A binder for this site faced a mixed chemical problem. The surface combined strands, whose backbones could accept and donate hydrogen bonds, with hydrophobic side chains and scattered charges, so covering the greasy parts risked burying polar groups without partners. The target was a double-stranded beta-helix related protein from Oenococcus oeni, or possibly one domain of it, and the binder was an 86-residue miniprotein.

Target sequence: MISRKKDRKIIYRQDSAHTVQDILTPDFMRTHIKLLMMDLKPHSVTTKSYYVHEDKEELAVVMSGTTQVEMNAKEYSLQEGDVVRIPPYVKHRFLNRSNLIAHVLFVLTPKI

Starting binder: HRTYTVEDLFIAEWQEDGKTVATGLLMYIDDDGNEQAVYLPGRADVMEELGNMTDKELEENMDEILAEYADYEAEEEKQDIEDWIV

Here is the predicted structure of the unmutated complex.
Amino acid sequence: MISRKKDRKIIYRQDSAHTVQDILTPDFMRTHIKLLMMDLKPHSVTTKSYYVHEDKEELAVVMSGTTQVEMNAKEYSLQEGDVVRIPPYVKHRFLNRSNLIAHVLFVLTPKI
Amino acid sequence: HRTYTVEDLFIAEWQEDGKTVATGLLMYIDDDGNEQAVYLPGRADVMEELGNMTDKELEENMDEILAEYADYEAEEEKQDIEDWIV
Repeated sequence: MISRKKDRKIIYRQDSAHTVQDILTPDFMRTHIKLLMMDLKPHSVTTKSYYVHEDKEELAVVMSGTTQVEMNAKEYSLQEGDVVRIPPYVKHRFLNRSNLIAHVLFVLTPKI
Repeated sequence: HRTYTVEDLFIAEWQEDGKTVATGLLMYIDDDGNEQAVYLPGRADVMEELGNMTDKELEENMDEILAEYADYEAEEEKQDIEDWIV
């Protein structure tokens, strides 16, 4: 089963920050692995409050640009090519404090 | 009169038969301090009205929004936004 770029479902936050995420593995593909690509706009965040996954873990790969991740109230800076893992039950969010768009690949999987 | 704090409004958009279809997920903190979510239908009138509101405007109209949409259930196969929050 093939997901074509022209047919992708998008999710974005309504406010003016327009952080857009493309769904790479839509439900018709019947996978438990969720892939998405996010355009993280300059000076934006993924969520206004910290978020937590209870039954999933998350990986993020910085494809271009730079991003920051807050995990358990500590901030880490990520450069192009870096990977971070967000374990289940860890409060987190991603940020882009730079003036350039960041492209980040996210992988969400059921916890083991 | 209840007091609400809007956290985020997420909007999912996709194509069905050449038409843009949408749904929303409004995440908020209710008057008791509990985190809550409500799905919004993807009708153009709903998305244009609510999708253009600020957080303060949403908070001020939350009683009306909940009265209209609290029982709305999004089609799981098309817009399970909560599973895609990173």

All structures and binding outcomes here were computed, and none was checked by experiment. Each step made substitutions in the parent, the best binder up to that point.

## Step 1: E76L/I85Y

The thing to know about E76L/I85Y was that it weakened the predicted interaction. Binder Ile85 had rested against target Tyr51. Tyrosine kept that contact, reached target Thr47 and made a backbone hydrogen bond to target Lys34, while position 76 had no steady contact either way. However, the binder shifted and its first strand paired differently with the target, which may have outweighed the gains. The starting design remained the parent.

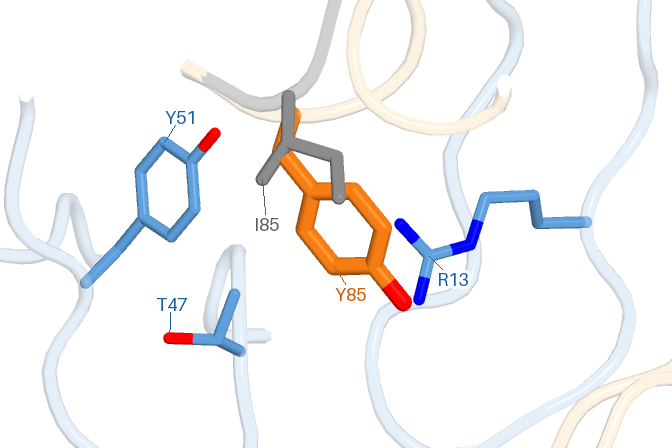
I85Y, with the old side chain in gray, the new one in orange and target Arg13, Thr47 and Tyr51 in blue. The close-ups each come from a single predicted structure, whose polar contacts are dashed; the text follows the consensus of the predictions, so the two can differ.

## Step 2: W14Q/M27P

Once W14Q/M27P was made, the modelled interaction was severely undermined, and no reliable binding arrangement emerged. Binder Trp14 had lain against target Lys9, while Met27 only grazed target Tyr51. Glutamine offered less surface, and proline, lacking a backbone NH, could have disrupted the binder's second strand. Either might have been responsible, and both were dropped.

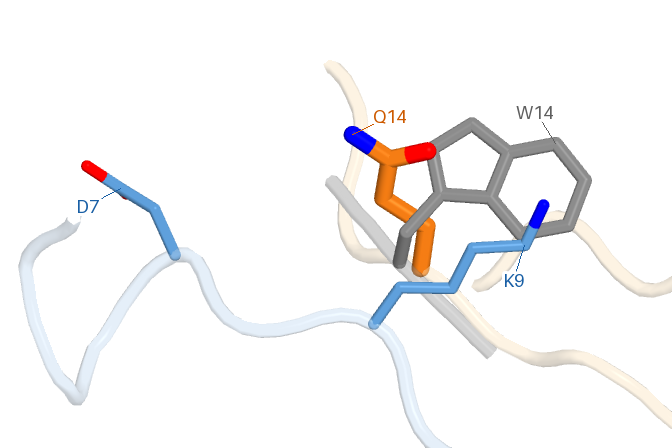
W14Q beside target Asp7 and Lys9.

## Step 3: D8G/E77L/D83E/V86I

With D8G/E77L/D83E/V86I, binding was predicted to be compromised. Glycine gave up binder Asp8's salt bridge to target Arg13 and its hydrogen bond to the backbone of target Lys48. Glu83 formed a salt bridge with target Lys34 in place of Lys56. Ile86 kept target Phe106 but traded Leu36 and Thr46 for neighbors including Met38 and Leu108; position 77 made no steady contact. The lost polar links offered a plausible explanation, and the parent stayed.

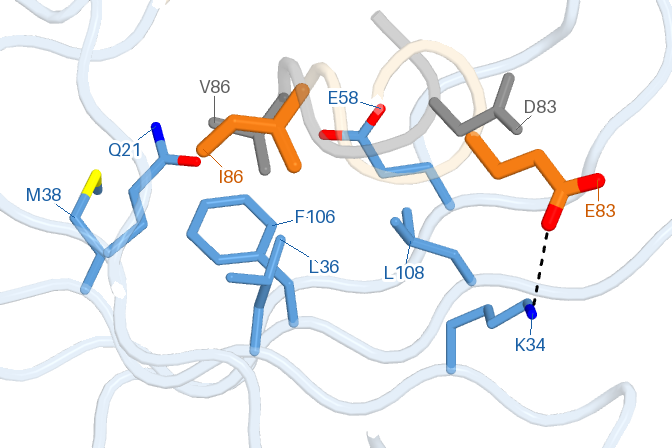
V86I and D83E among target Gln21, Lys34, Leu36, Met38, Glu58, Phe106 and Leu108.

## Step 4: F10T/I11V

The computed effect of F10T/I11V on binding was strongly negative, leaving no trustworthy pose. Binder Phe10 had covered target Ile11 and Arg13, while binder Ile11 paired with the backbone of target Tyr12 and leaned on Tyr12 and Gln14. Threonine and valine both suit strands, so the likelier problem was lost side-chain bulk. Neither was kept.

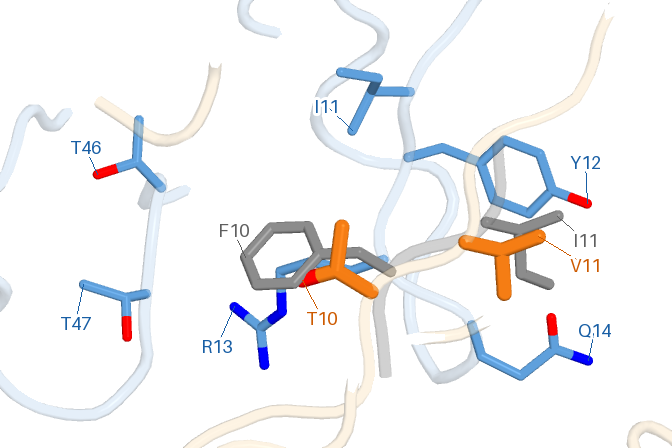
I11V and F10T near target Ile11, Tyr12, Arg13 and Gln14.

## Step 5: A12S/P41A/D55S/E73D

A12S/P41A/D55S/E73D strengthened the predicted interaction. Binder Ala12 had hardly reached the target, whereas serine's hydroxyl could hydrogen-bond to target Lys9. Ser55 exchanged a salt bridge with target Lys48 for a hydrogen bond to target Gln14. Nearby, binder Leu58 settled against that glutamine and Gly51 paired with the backbone of target Asp15. Positions 41 and 73 had no steady contacts. No substitution could take sole credit, and all four entered the new parent.

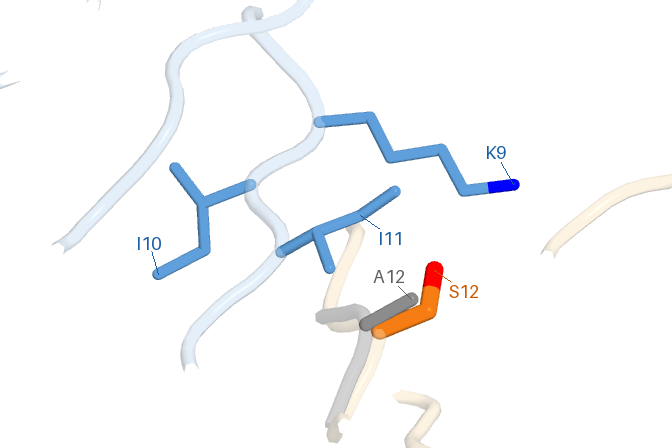
A12S next to target Lys9, Ile10 and Ile11.

## Step 6: A22K/L58I

Once A22K/L58I was made, the modelled interaction was strengthened. Binder Lys22 was long enough to hydrogen-bond to target Tyr12, where alanine had made no lasting contact. Ile58, by contrast, only brushed the target Gln14 that leucine had packed against. The new bond may have outweighed that loss, and both substitutions were carried forward.

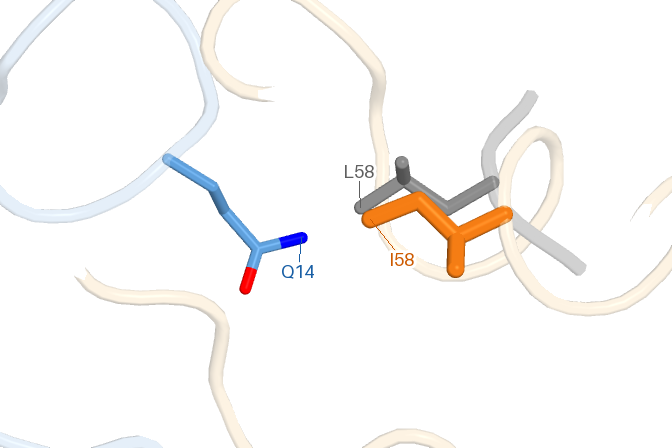
L58I beside target Gln14.

## Step 7: N52S/I58L

With N52S/I58L, binding was expected to improve. The restored binder Leu58 again lay against target Gln14, while position 52 remained marginal near target Asp15. Binder Thr54 gained contact with that aspartate and Val86 with target Met38, although Lys22 lost its hydrogen bond. Leucine, which branches farther from the backbone than isoleucine, perhaps reached the glutamine more easily. This design became the parent.

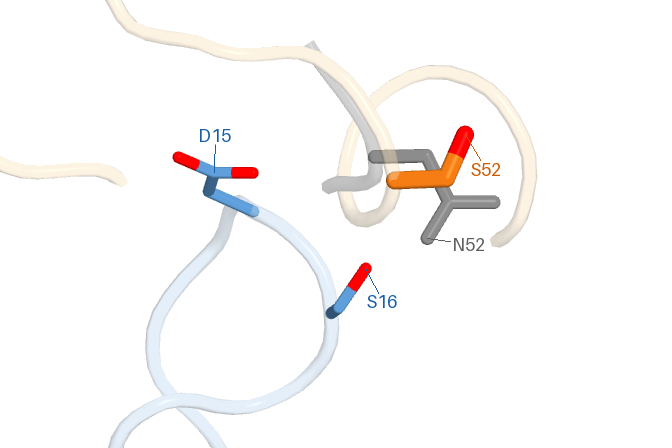
N52S near target Asp15 and Ser16.

## Step 8: D83E/I85S

The predicted effect of D83E/I85S was strongly negative. Glu83 kept its backbone hydrogen bond to target Lys56, but its salt bridge moved to target Lys34, so preserving charge did not preserve the partner. Ser85 still touched target Tyr51, with less nonpolar surface to offer. Binder Trp84 lost its bond to target Gln21 and Val86 left target Leu36, suggesting a disturbed C-terminal fit. The parent was retained.

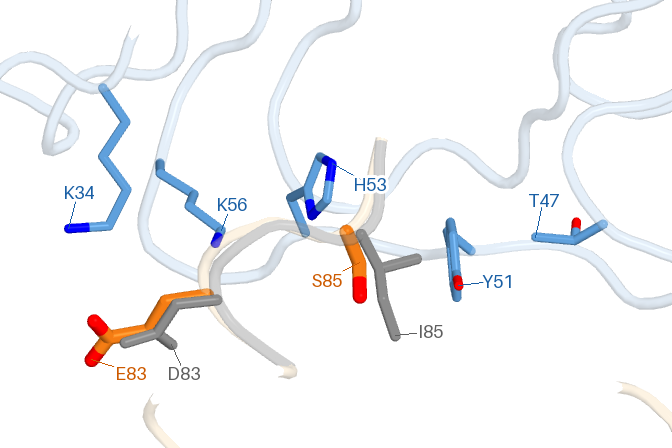
D83E and I85S with target Lys34, Thr47, Tyr51, His53 and Lys56.

## Step 9: E13Y/W84F

The thing to know about E13Y/W84F was that it greatly weakened the modelled interaction. Tyr13 preserved backbone pairing with target Ile10 and added contact with target Tyr12. Binder Trp84 had spanned target Ile11, Ile23, Lys34 and Leu36; phenylalanine lost Ile11 and the backbone hydrogen bond to target Gln21. The smaller ring probably filled this patch less well, although the two substitutions were not separated. Both were discarded.

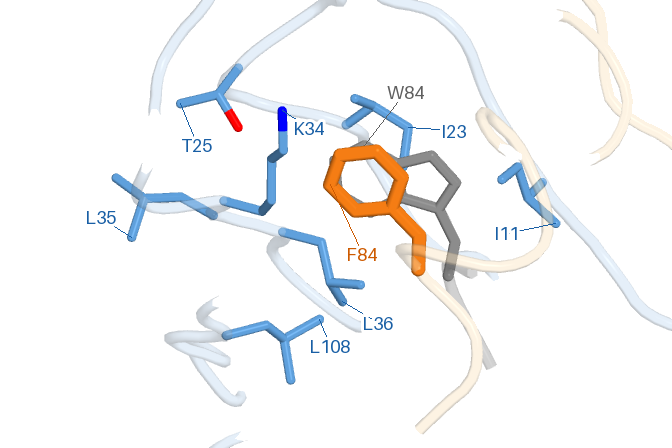
W84F among target Ile11, Ile23, Lys34 and Leu36.

## Step 10: L58V/D80Y

Once L58V/D80Y was made, the computed interaction was badly undermined. Tyr80 replaced a binder aspartate lying close to the like-charged target Asp27, and packed against that residue. But the shorter Val58 scarcely reached target Gln14, and the step 7 gains at target Asp15 and Met38 disappeared, as did binder Ser12's hydrogen bond. Any relief of repulsion was apparently insufficient, and the parent stayed.

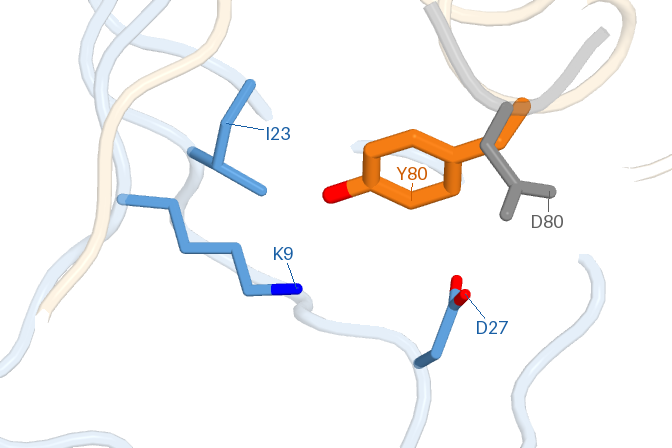
D80Y near target Lys9, Ile23 and Asp27.

## Step 11: E13I/D83Y

With E13I/D83Y, binding was predicted to be seriously compromised. Ile13 retained backbone pairing, while its side chain moved from target Ile10 to Tyr12. Tyr83 lay against target Lys34, Lys56 and Leu108, but a neutral ring could not keep the salt bridge to Lys56. Binder Val86 also left target Met38 and Thr46. Added packing seemed a poor exchange for the charge, and neither substitution survived.

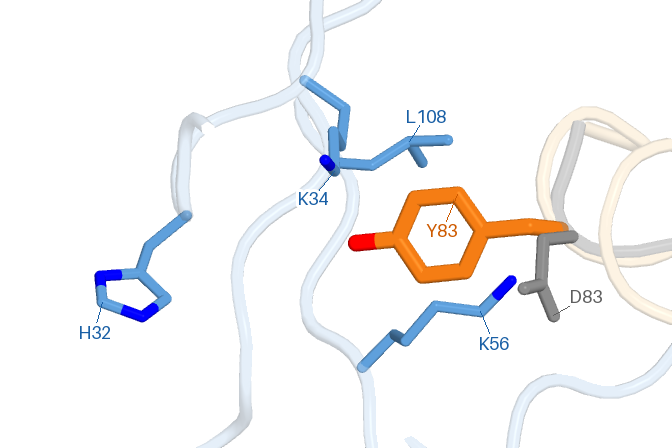
D83Y among target His32, Lys34, Lys56 and Leu108.

## Step 12: F10W/S12V/T54G/W84D

The modelled effect of F10W/S12V/T54G/W84D was strongly negative. Trp10 added contact with target Tyr12, but Val12 could not hydrogen-bond to target Lys9, and Gly54 gave up packing on target Asp15. Asp84 formed a salt bridge with target Lys34 while abandoning target Ile11 and Leu36. A small charged group was probably ill suited to that largely hydrophobic patch. The whole set was rejected.

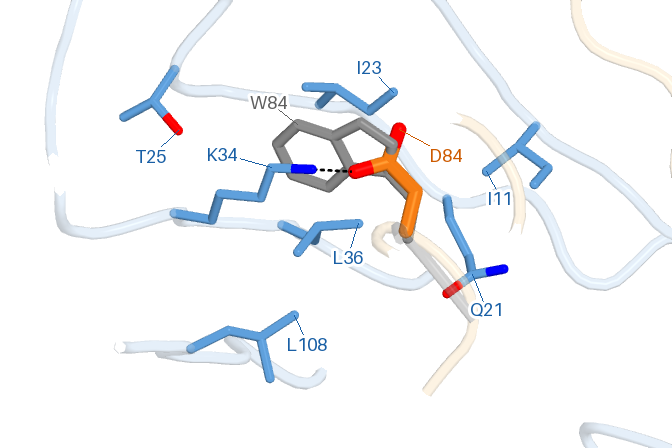
W84D with target Ile11, Gln21, Ile23, Lys34 and Leu36.

## Step 13: E13S/G51A

E13S/G51A weakened the predicted interaction. Ser13 kept glutamate's pairing and packing with target Ile10, and Ala51 stayed paired with target Asp15 while adding contact with target Tyr12. Binder Lys22 regained its hydrogen bond, but Glu7 lost its bond to target Ser49 and Thr54 slipped off target Asp15. Contacts at the substituted positions did not explain the decline, and the parent was kept.

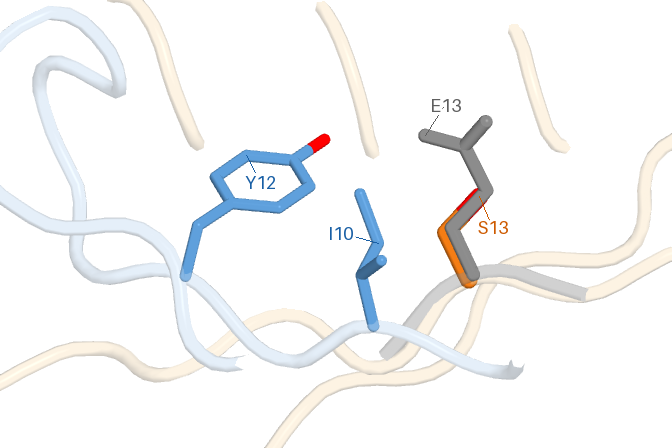
E13S beside target Ile10 and Tyr12.

## Step 14: T54Y/D83E

Once T54Y/D83E was made, the modelled interaction was sharply undermined. Tyr54 rested on target Asp15 as threonine had. Glu83 again bridged to target Lys34 instead of Lys56, and this time also approached the negative target Asp27. The extra methylene plausibly misplaced the carboxylate, though glutamate was never tested alone. The parent remained unchanged.

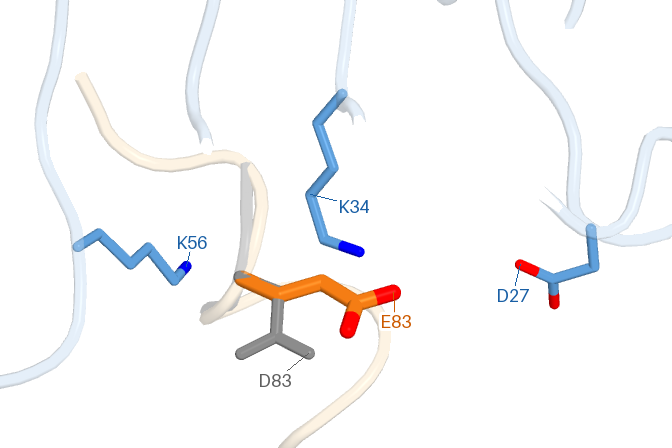
D83E among target Asp27, Lys34 and Lys56.

## Step 15: L58I/I85V

With L58I/I85V, binding was expected to suffer greatly. Ile58 again largely withdrew from target Gln14, and binder Thr54 left target Asp15. Val85 kept target Tyr51 and made a backbone hydrogen bond to target His53, while Val86 lost its own bond there and its contact with target Met38. Since Ile58 had been tolerated in step 6, it seemed unlikely to explain everything. Both substitutions were dropped.

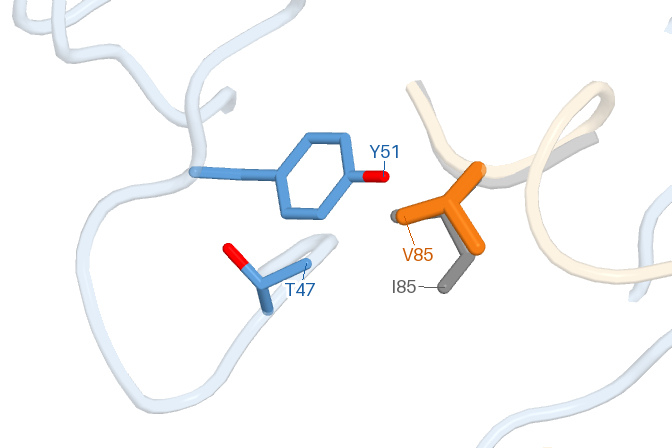
I85V near target Thr47 and Tyr51.

## Step 16: D8Q/I85M

The computed effect of D8Q/I85M was strongly negative. Neutral Gln8 lay against target Arg13 without a salt bridge, and lost aspartate's contacts with target Thr47 and the Lys48 backbone. Met85 retained target Tyr51, but binder Val86 left target Leu36. Together with step 3, this suggested a need for the carboxylate at position 8. The parent stayed.

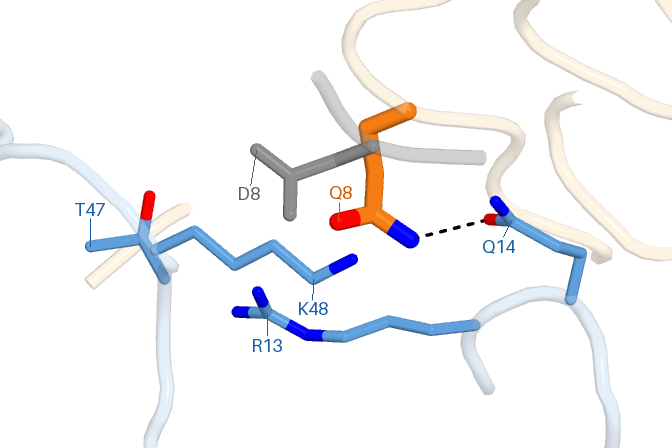
D8Q with target Arg13, Gln14, Thr47 and Lys48.

## Step 17: L9H/I11L/M47F/I85W

The thing to know about L9H/I11L/M47F/I85W was that it greatly weakened the predicted interaction, leaving no dependable pose. Binder Leu9 and Ile11 had paired with and packed against target Gln14 and Tyr12, respectively. Ile85 had touched target Tyr51, and Met47 had no steady contact. Altered strand packing or crowding by tryptophan could have contributed, but the cause remained unresolved. None was kept.

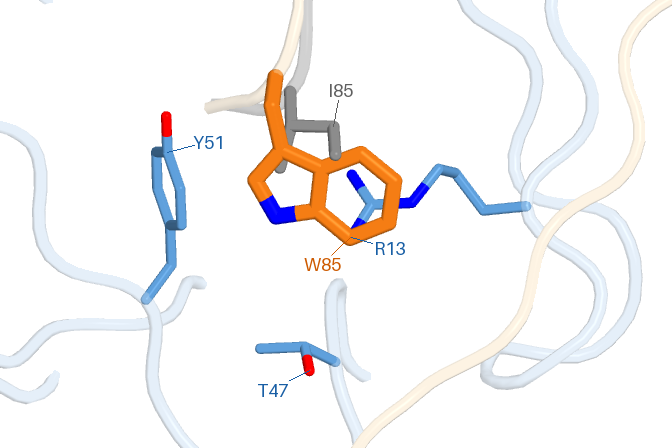
I85W near target Arg13, Thr47 and Tyr51.

## What the predictions favored

The best design came from step 7 and was predicted to bind far better than the start, with a confidently modelled interface. It carried A12S/A22K/P41A/N52S/D55S/E73D.

Final binder: HRTYTVEDLFISEWQEDGKTVKTGLLMYIDDDGNEQAVYLAGRADVMEELGSMTSKELEENMDEILAEYADYDAEEEKQDIEDWIV

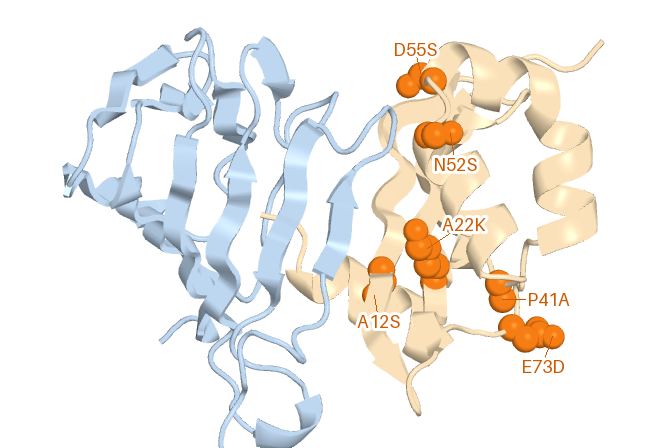
The final complex, with the target in pale blue, the binder in pale orange and side chains differing from the start as orange spheres.

Because substitutions always came in groups, preferences at single positions remained inferences. The predictions favored a binder strand paired with target Ile10, Tyr12 and Gln14, bearing hydrophobic Leu9, Phe10, Ile11 and Trp14. Alongside it they favored Asp8 for target Arg13, small hydroxyl-bearing side chains at 12 and 55 for target Lys9 and Gln14, and leucine at 58 against that same glutamine.

At the binder's C-terminus they favored the short Asp83 for target Lys56, the broad Trp84 ring across target Ile11, Ile23 and Leu36, Ile85 against target Tyr51, and compact Val86 among target Leu36, Met38 and Phe106. They argued against shrinking the aromatic residues, neutralizing Asp8 or Asp83, lengthening Asp83, and placing proline in the binder's second strand. Above all, this target appeared to want both the strand pairing and the C-terminal packing intact, and new contacts that disturbed either seldom paid.